Researcher: How does this 81-residue minibinder sit on its target, an HTH hxlR-type domain-containing protein?

Starting design: SPVLQKFYALPESAQQFEIYHQDKLQEFYRRLLEEKGLSPEEAAEILYEAFMAGFELAQSKGEMFLSDEEMEELLEEFFNQ

Target: MTIYEKGPVCPVATTVNLIGSKWKLLILRELLTKTMRFKELERNIEGISQKMLTQDLRKLEQDGIVIRTVYAEVPPRVEYSLSELGETLRPIIHELRSWGLDYLELEKTQNVPNSK

Predicted structure:
Amino acid sequence: MTIYEKGPVCPVATTVNLIGSKWKLLILRELLTKTMRFKELERNIEGISQKMLTQDLRKLEQDGIVIRTVYAEVPPRVEYSLSELGETLRPIIHELRSWGLDYLELEKTQNVPNSK
Amino acid sequence: SPVLQKFYALPESAQQFEIYHQDKLQEFYRRLLEEKGLSPEEAAEILYEAFMAGFELAQSKGEMFLSDEEMEELLEEFFNQ
């Protein structure tokens, strides 16, 4: 296990600062399935604005989680994928999904009105 | 490629326009090469002109991108010149 000396005081806060938005988590969910183009991400993430997708991809790239690859073609082809660091988030996204599924099942059996 | 360098030199907003529409631009380029028989250089120049026209149209409307329908219509106009 590697201990990072440069992180903030709270490691959970570090994780939240890096990926703790709805849109970033959904972008990560999509990129865990395959390498994608911008318009594929926009289509697959219901409700994300083009501005938000641009901003969050840029931040995830800046933080070393997402790789933006530009292929020297005419016109240039640009694709987004997870870095080696980004791939390590897979268990976290999996646990988020698992928790969400359990909550939805609880909601169904208790008739919670927030299910919509 | 001289046209590729033009793309790299663009401001960020124009680069995002290309990224958003890259599938349609790629298909348009393919059609210029294969259906009209243009050289790579001729096709690339027409592609760049169509791309810039699309970007300028979006900017004139205060938008980052064109709709799929708008982009398709614009590219078809350039194809039929």
């Amino acid at each position: 296990m590697t201990i990072y000396e440069k992180g903030p005081v709270c490691p959970v806060a570090t994780t939240v600062n890096l990926i703790g938005s709805k849109w970033k988590l959904l972008i990560l969910r999509e990129l865990l399935t395959k390498t994608m183009r911008f318009k594929e991400l926009e289509r697959n993430i219901e409700g994300i604005s083009q501005k938000m997708l641009t901003q969050d991809l840029r931040k995830l790239e800046q933080d070393g989680i997402v790789i933006r690859t530009v292929y020297a073609e005419v016109p240039p082809r640009v694709e987004y994928s997870l870095s080696e660091l980004g791939e390590t988030l897979r268990p976290i996204i999996h646990e988020l999904r698992s928790w969400g599924l359990d909550y939805l099942e609880l909601e169904k059996t208790q008739n919670v009105p927030n299910s919509k | 490629s001289p046209v590729l360098q033009k793309f790299y030199a663009l401001p960020e907003s124009a680069q995002q326009f290309e990224i958003y529409h890259q599938d349609k631009l790629q298909e348009f380029y393919r059609r210029l090469l294969e259906e009209k028989g243009l050289s790579p250089e001729e096709a690339a120049e027409i592609l760049y002109e169509a791309f810039m026209a699309g970007f300028e149209l979006a900017q004139s409307k205060g938008e980052m991108f064109l709709s799929d329908e708008e982009m398709e219509e614009l590219l078809e106009e350039f194809f039929n010149q």

Modeller: The structures and outcomes here are all computed predictions, not measurements. The binder's second helix supplies most contacts: Ile19 and Tyr20 lie against target Phe38, Gln22 hydrogen-bonds to the backbone of target Val78, and Asp23 pairs with target Arg37. The first three helices gather around the target loop spanning Ala72 to Pro76, while Asp68 in the fourth pairs with target Lys39.

Researcher: Taking that as the current lead, what do the binder substitutions Leu4Phe and Glu18Lys do?

Modeller: Leu4, in helix 1, touches target Ala72 and Pro76; Glu18, in helix 2, touches target Pro75 and Pro76. Predicted binding is greatly reduced. No reliable placement emerges, so contacts cannot explain why.

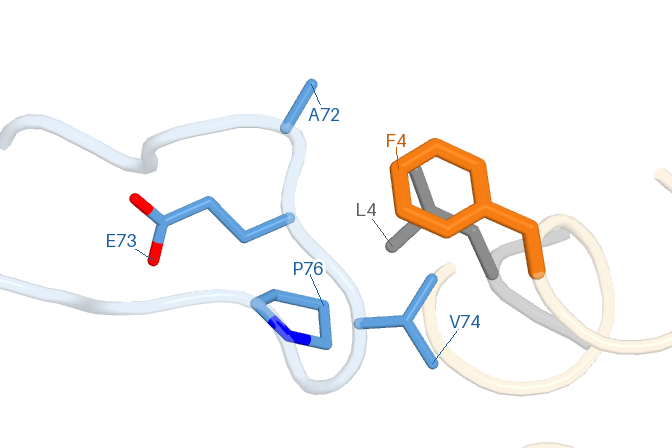
Leu4Phe, with the old side chain gray, the new one orange, and target Ala72, Glu73, Val74 and Pro76 blue. In every panel, a dashed line is a polar contact in that particular model; only those that persist from model to model count as bonds in the text.

Researcher: What about Phe7His with Tyr29Phe?

Modeller: Phe7, in helix 1, rests on target Pro75 and Pro76, and Tyr29, in helix 2, on target Val74. The pair is expected to hurt. His7 meets target Val70 and Pro76, and Phe29 keeps its partner, but binder Leu4, Tyr8 and Ile19 lose contacts, suggesting looser packing.

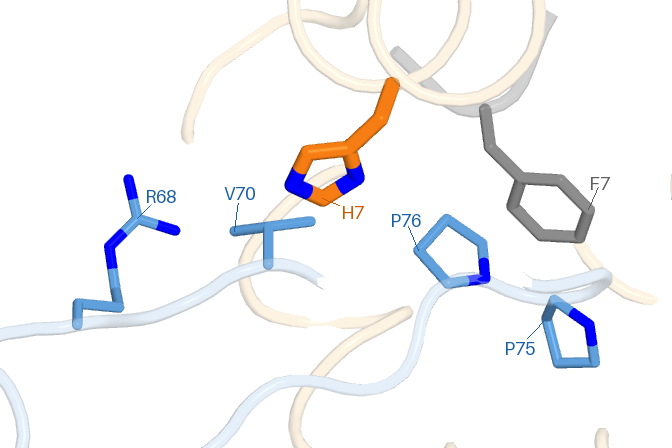
Phe7His beside target Arg68, Val70, Pro75 and Pro76.

Researcher: And Leu4Glu with Phe7Trp?

Modeller: Both original residues touch target Pro76. This candidate is predicted to destabilize the complex severely. Its position is uncertain; either added charge or added bulk might disturb that nonpolar contact.

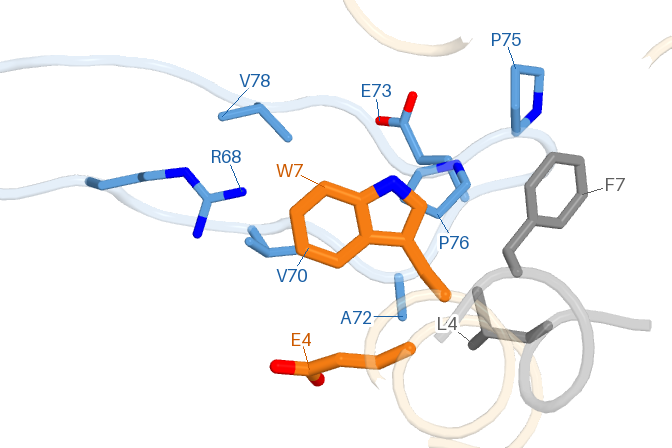
Leu4Glu and Phe7Trp with target residues including Val70, Ala72, Glu73 and Pro76.

Researcher: How do Glu12Arg and Phe65Ser fare?

Modeller: Glu12, in helix 2, forms a salt bridge with target Arg58, and Phe65, in a loop, touches target Gln50. Predicted binding is essentially unchanged, and neither substitution is kept. Arg12 faces a like charge, perhaps offset by Ser65 hydrogen-bonding to target Gln50 and binder Gln16 reaching target Phe38.

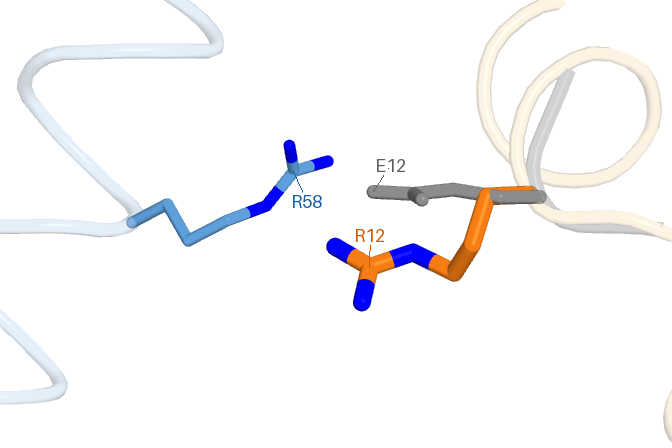
Glu12Arg beside target Arg58.

Researcher: What happens with Gln15Glu and Leu25Ile?

Modeller: These helix 2 residues only graze target Arg68 and Pro75, respectively. Changing both is predicted to be very damaging. There is no dependable pose, and such slight original contacts leave the loss unexplained.

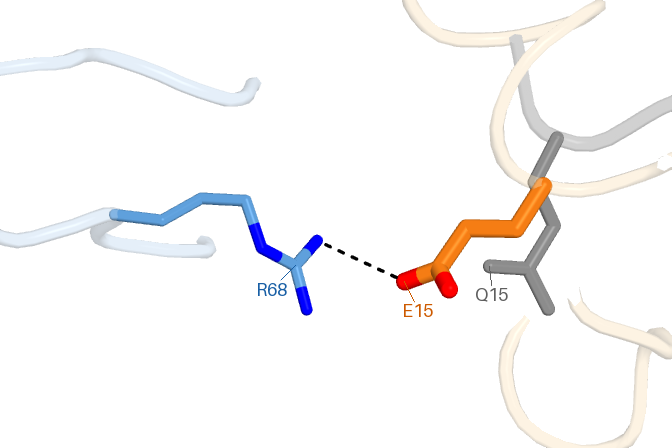
Gln15Glu beside target Arg68.

Researcher: What about Gln26Glu?

Modeller: Gln26, in helix 2, lies against target Pro75. Predicted binding is improved, making this the current lead. Glu26 keeps that contact and adds a salt bridge to target Arg37, which apparently outweighs repulsion from nearby target Glu73.

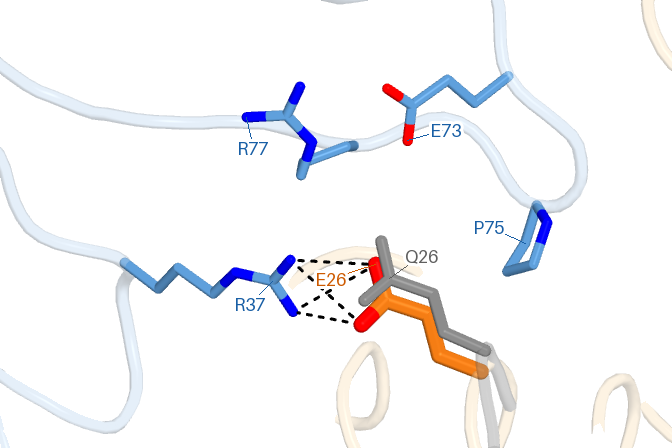
Gln26Glu with target Arg37, Glu73, Pro75 and Arg77.

Researcher: And Tyr20Leu with Leu47Phe?

Modeller: Tyr20 spans target Phe38, Lys39, Glu42 and Gln50, hydrogen-bonding to the last; Leu47, in helix 3, touches target Val74 and Pro75. The substitutions are predicted to destabilize the complex. Leu20 reaches only target Phe38 and Gln50, without the hydrogen bond, and Phe47 only target Pro75. Either shrunken contact could contribute.

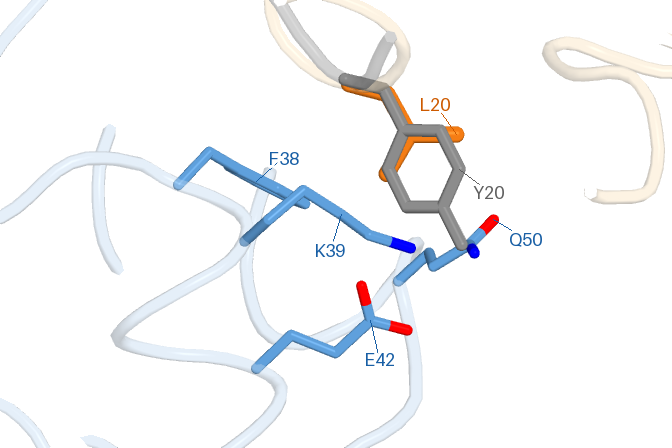
Tyr20Leu with target Phe38, Lys39, Glu42 and Gln50.

Researcher: What does Gln22Lys do?

Modeller: Gln22 touches target Arg37 and Arg77 while bonding to the backbone of target Val78. Predicted binding is sharply reduced. The candidate cannot be placed reliably, but lysine plausibly sacrifices the amide's hydrogen bond and brings positive charge between arginines.

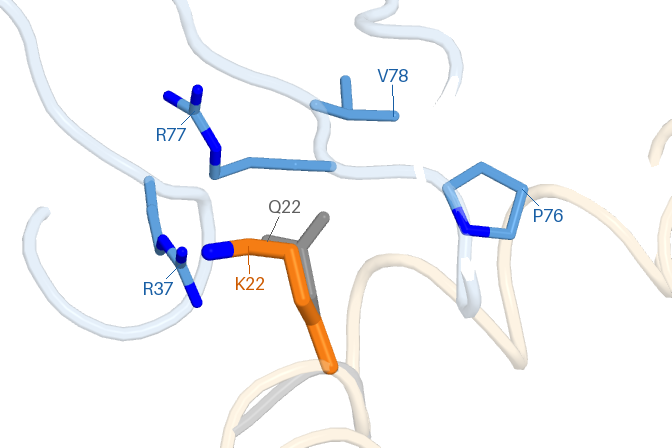
Gln22Lys laid onto the earlier design's pose, with target Arg37, Pro76, Arg77 and Val78.

Researcher: How about Glu12Pro with Glu18Phe?

Modeller: Glu12 pairs with target Arg58, and Glu18 touches target Pro76. Together the substitutions are expected to help, and both enter the current lead. Pro12 has no lasting contact, while Phe18 covers target Pro75, Pro76 and Val78, and helix 1's contacts shift. An aromatic ring probably suits that nonpolar patch better than a carboxylate, though its contribution cannot be separated from the proline's.

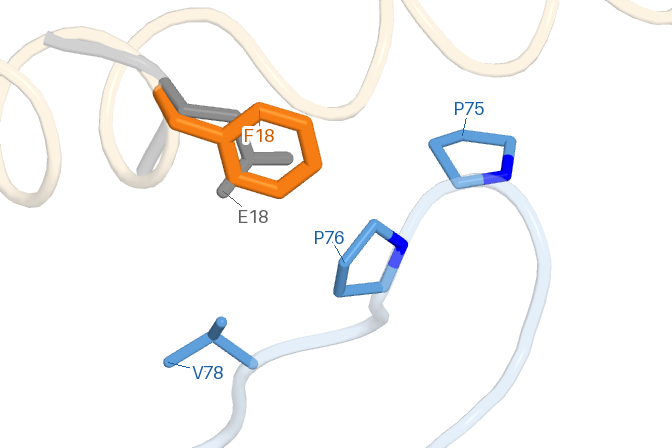
Glu18Phe with target Pro75, Pro76 and Val78.

Researcher: And Phe7Tyr with Met64Arg?

Modeller: Phe7 now sits on target Val70 and Pro76; Met64, in a loop, brushes target Thr54. The pair is predicted to be tolerated, without displacing the current lead. Tyr7 keeps the same partners, probably because the ring remains. Arg64 approaches positively charged target Arg58 and binder Tyr20 loses a hydrogen bond, at no evident net cost.

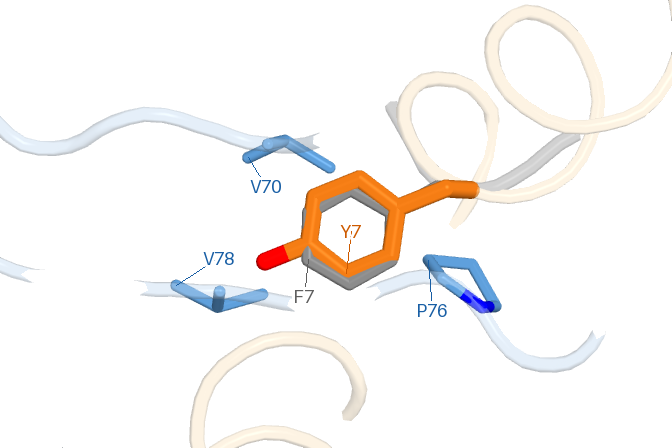
Phe7Tyr with target Val70, Pro76 and Val78.

Researcher: What comes of Ile19Leu?

Modeller: Ile19 nestles against target Phe38 and Val78. Predicted binding is reduced. Leu19 touches both, but binder Val3 loses its contacts and Leu4 shifts. Isoleucine's branching may fit better, although the local contacts do not show why.

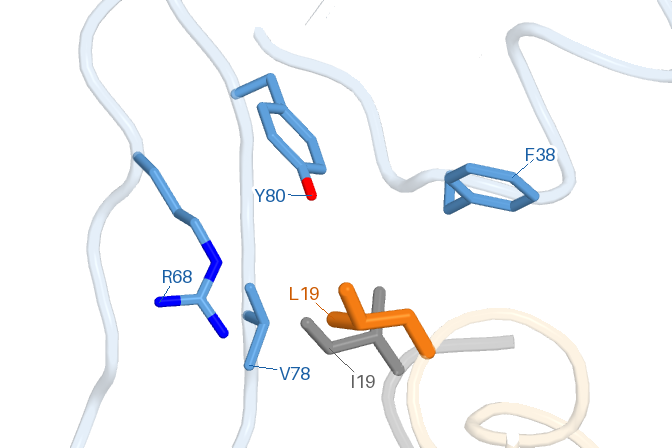
Ile19Leu with target Phe38, Arg68, Val78 and Tyr80.

Researcher: What about Phe18Val with Tyr20Trp?

Modeller: Phe18 covers target Pro75, Pro76 and Val78; Tyr20 meets target Phe38, Lys39 and Gln50. This combination is predicted to be damaging. Val18 makes no stable contact, probably being too short, and Trp20 gains target Glu42 but loses the hydrogen bond to target Gln50. Either could be responsible.

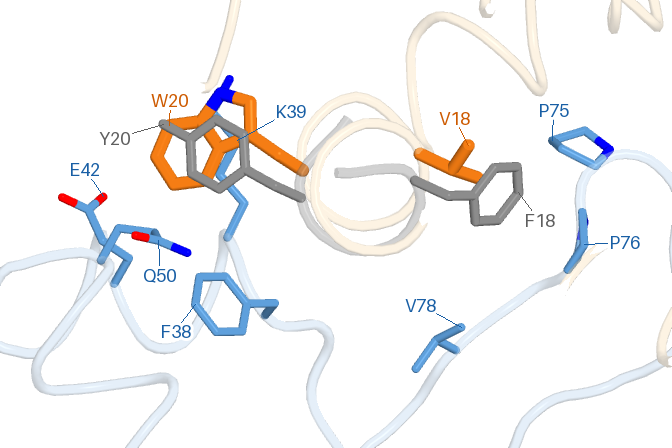
Phe18Val and Tyr20Trp with target residues including Phe38, Gln50, Pro75 and Val78.

Researcher: And Tyr8Leu with Tyr20Gln?

Modeller: Tyr8, in helix 1, touches target Val70, and Tyr20 has the partners just described. The substitutions are expected to hurt. Leu8 merely skims target Arg68, while Gln20 loses target Lys39 and the hydrogen bond to target Gln50. Removing the rings seems to cost more than a new bond from binder Gln15 to target Arg68 returns.

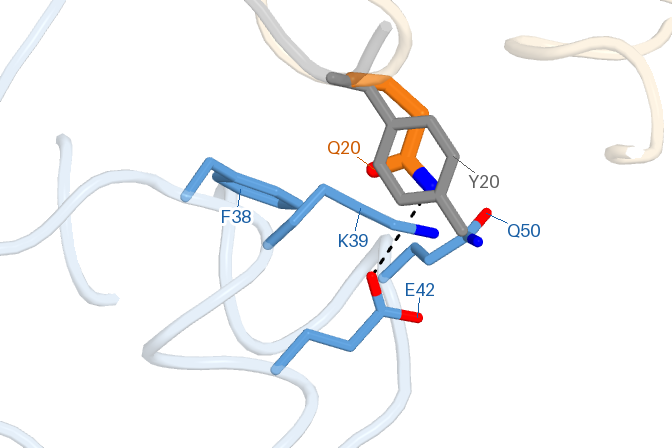
Tyr20Gln with target Phe38, Lys39, Glu42 and Gln50.

Researcher: How does Gln22Glu fare?

Modeller: Gln22 now touches target Arg37 and Val78, still bonding to the latter's backbone. Glutamate is predicted to destabilize the complex. It forms a salt bridge with target Arg37, but binder Asp23 loses its own, and the backbone bond disappears. The amide likely matters because it can donate a hydrogen bond, which a carboxylate cannot.

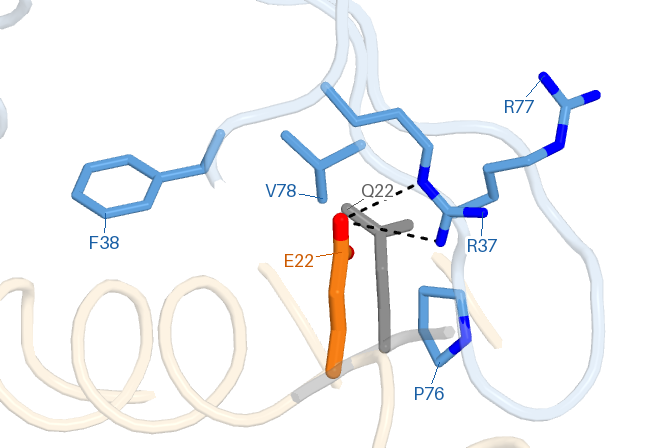
Gln22Glu with target Arg37, Phe38, Pro76, Arg77 and Val78.

Researcher: What about Glu45Arg with Phe65Ile?

Modeller: Glu45, in helix 3, has no consistent target contact; Phe65 touches target Gln50. This candidate is predicted to be advantageous and becomes the current lead. Arg45 likewise has no regular partner, and Ile65 retains target Gln50. Binder Gln16 gains a hydrogen bond to target Thr54 as binder Tyr20 loses one to target Gln50. These contacts do not clearly explain the gain.

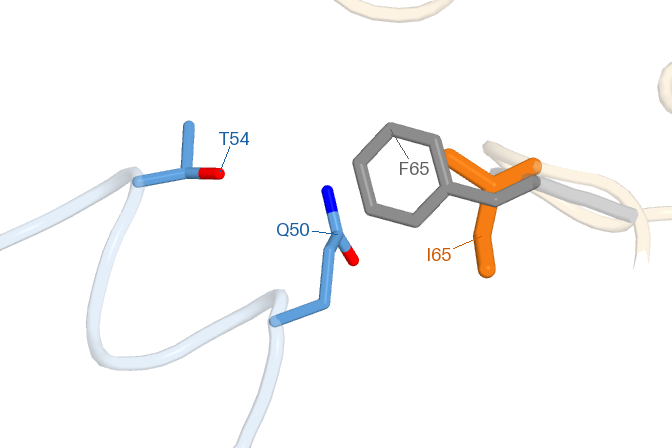
Phe65Ile with target Gln50 and Thr54.

Researcher: And Gln22Arg?

Modeller: Gln22 still lies against target Arg37 and bonds to target Val78. Arginine is expected to hurt badly. No trustworthy pose results; as with lysine, a long, positive side chain probably conflicts with the target's arginines.

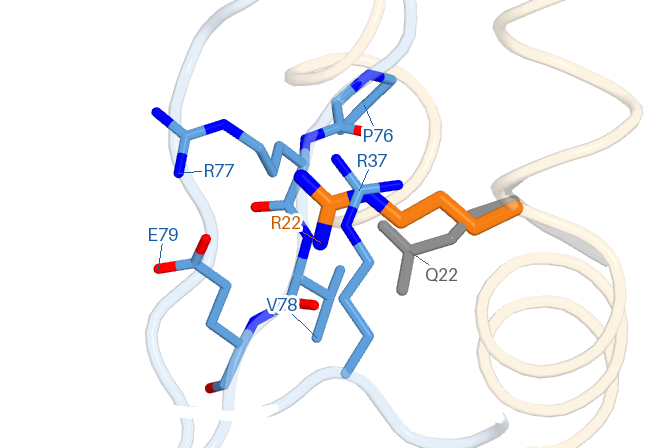
Gln22Arg laid onto the earlier design's pose, with target Arg37, Pro76, Arg77, Val78 and Glu79.

Researcher: What does Met64Ser do?

Modeller: Met64 now grazes target Gln50. Predicted binding is about the same, so the current lead stays. Ser64 hydrogen-bonds to that glutamine, perhaps gaining little over bonding to water.

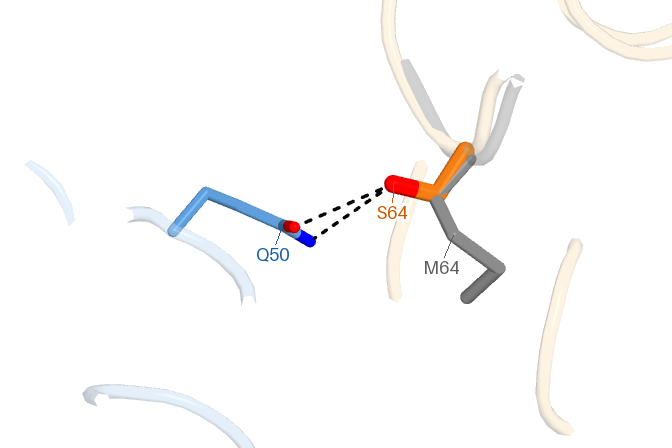
Met64Ser beside target Gln50.

Researcher: How about Leu47Ile?

Modeller: Leu47 rests on target Pro75. The substitution is predicted to be tolerated but is not carried forward. Ile47 keeps that contact, suggesting either aliphatic shape serves, although binder Phe7 loses touch with target Pro76.

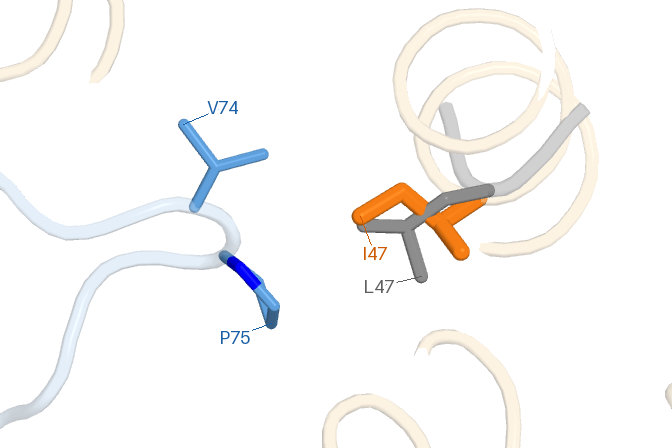
Leu47Ile with target Val74 and Pro75.

Researcher: Which design comes out best overall?

Modeller: The one carrying Glu12Pro, Glu18Phe, Gln26Glu, Glu45Arg and Phe65Ile. Its predicted binding is greatly improved over the start, and its interface is modelled with confidence.

Final design: SPVLQKFYALPPSAQQFFIYHQDKLEEFYRRLLEEKGLSPEEAARILYEAFMAGFELAQSKGEMILSDEEMEELLEEFFNQ

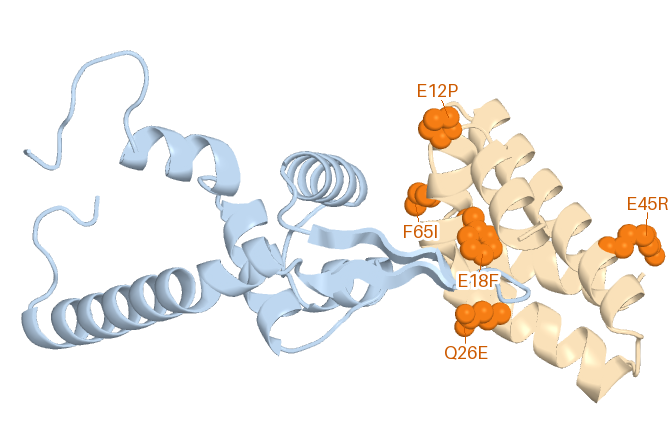
The whole final complex, with the target pale blue, the binder pale orange, and side chains that differ from the start as orange spheres.

Researcher: So what does this target want from a binder?

Modeller: The predictions favor an interface carried by helix 2. It needs glutamine at 22 for the backbone of target Val78, and acidic residues at 23 and 26 for target Arg37. Isoleucine is preferred to leucine at 19, against target Phe38 and Val78. Phenylalanine at 18 suits the target's prolines, and tyrosine at 20 offers both a broad ring and a hydrogen bond, though the evidence for these two comes from paired substitutions.

Around that helix, the predictions favor nonpolar or aromatic side chains at binder positions 3, 4, 7, 8, 29 and 47, covering target Val70 through Pro76. Binder positions 12, 64 and 65 appear more permissive. Avoid charge at 22, especially positive charge, and be wary of shrinking 18 or replacing 20. Treat binder Leu4, Gln15 and Leu25 cautiously too, since each was changed only in pairs with large predicted losses.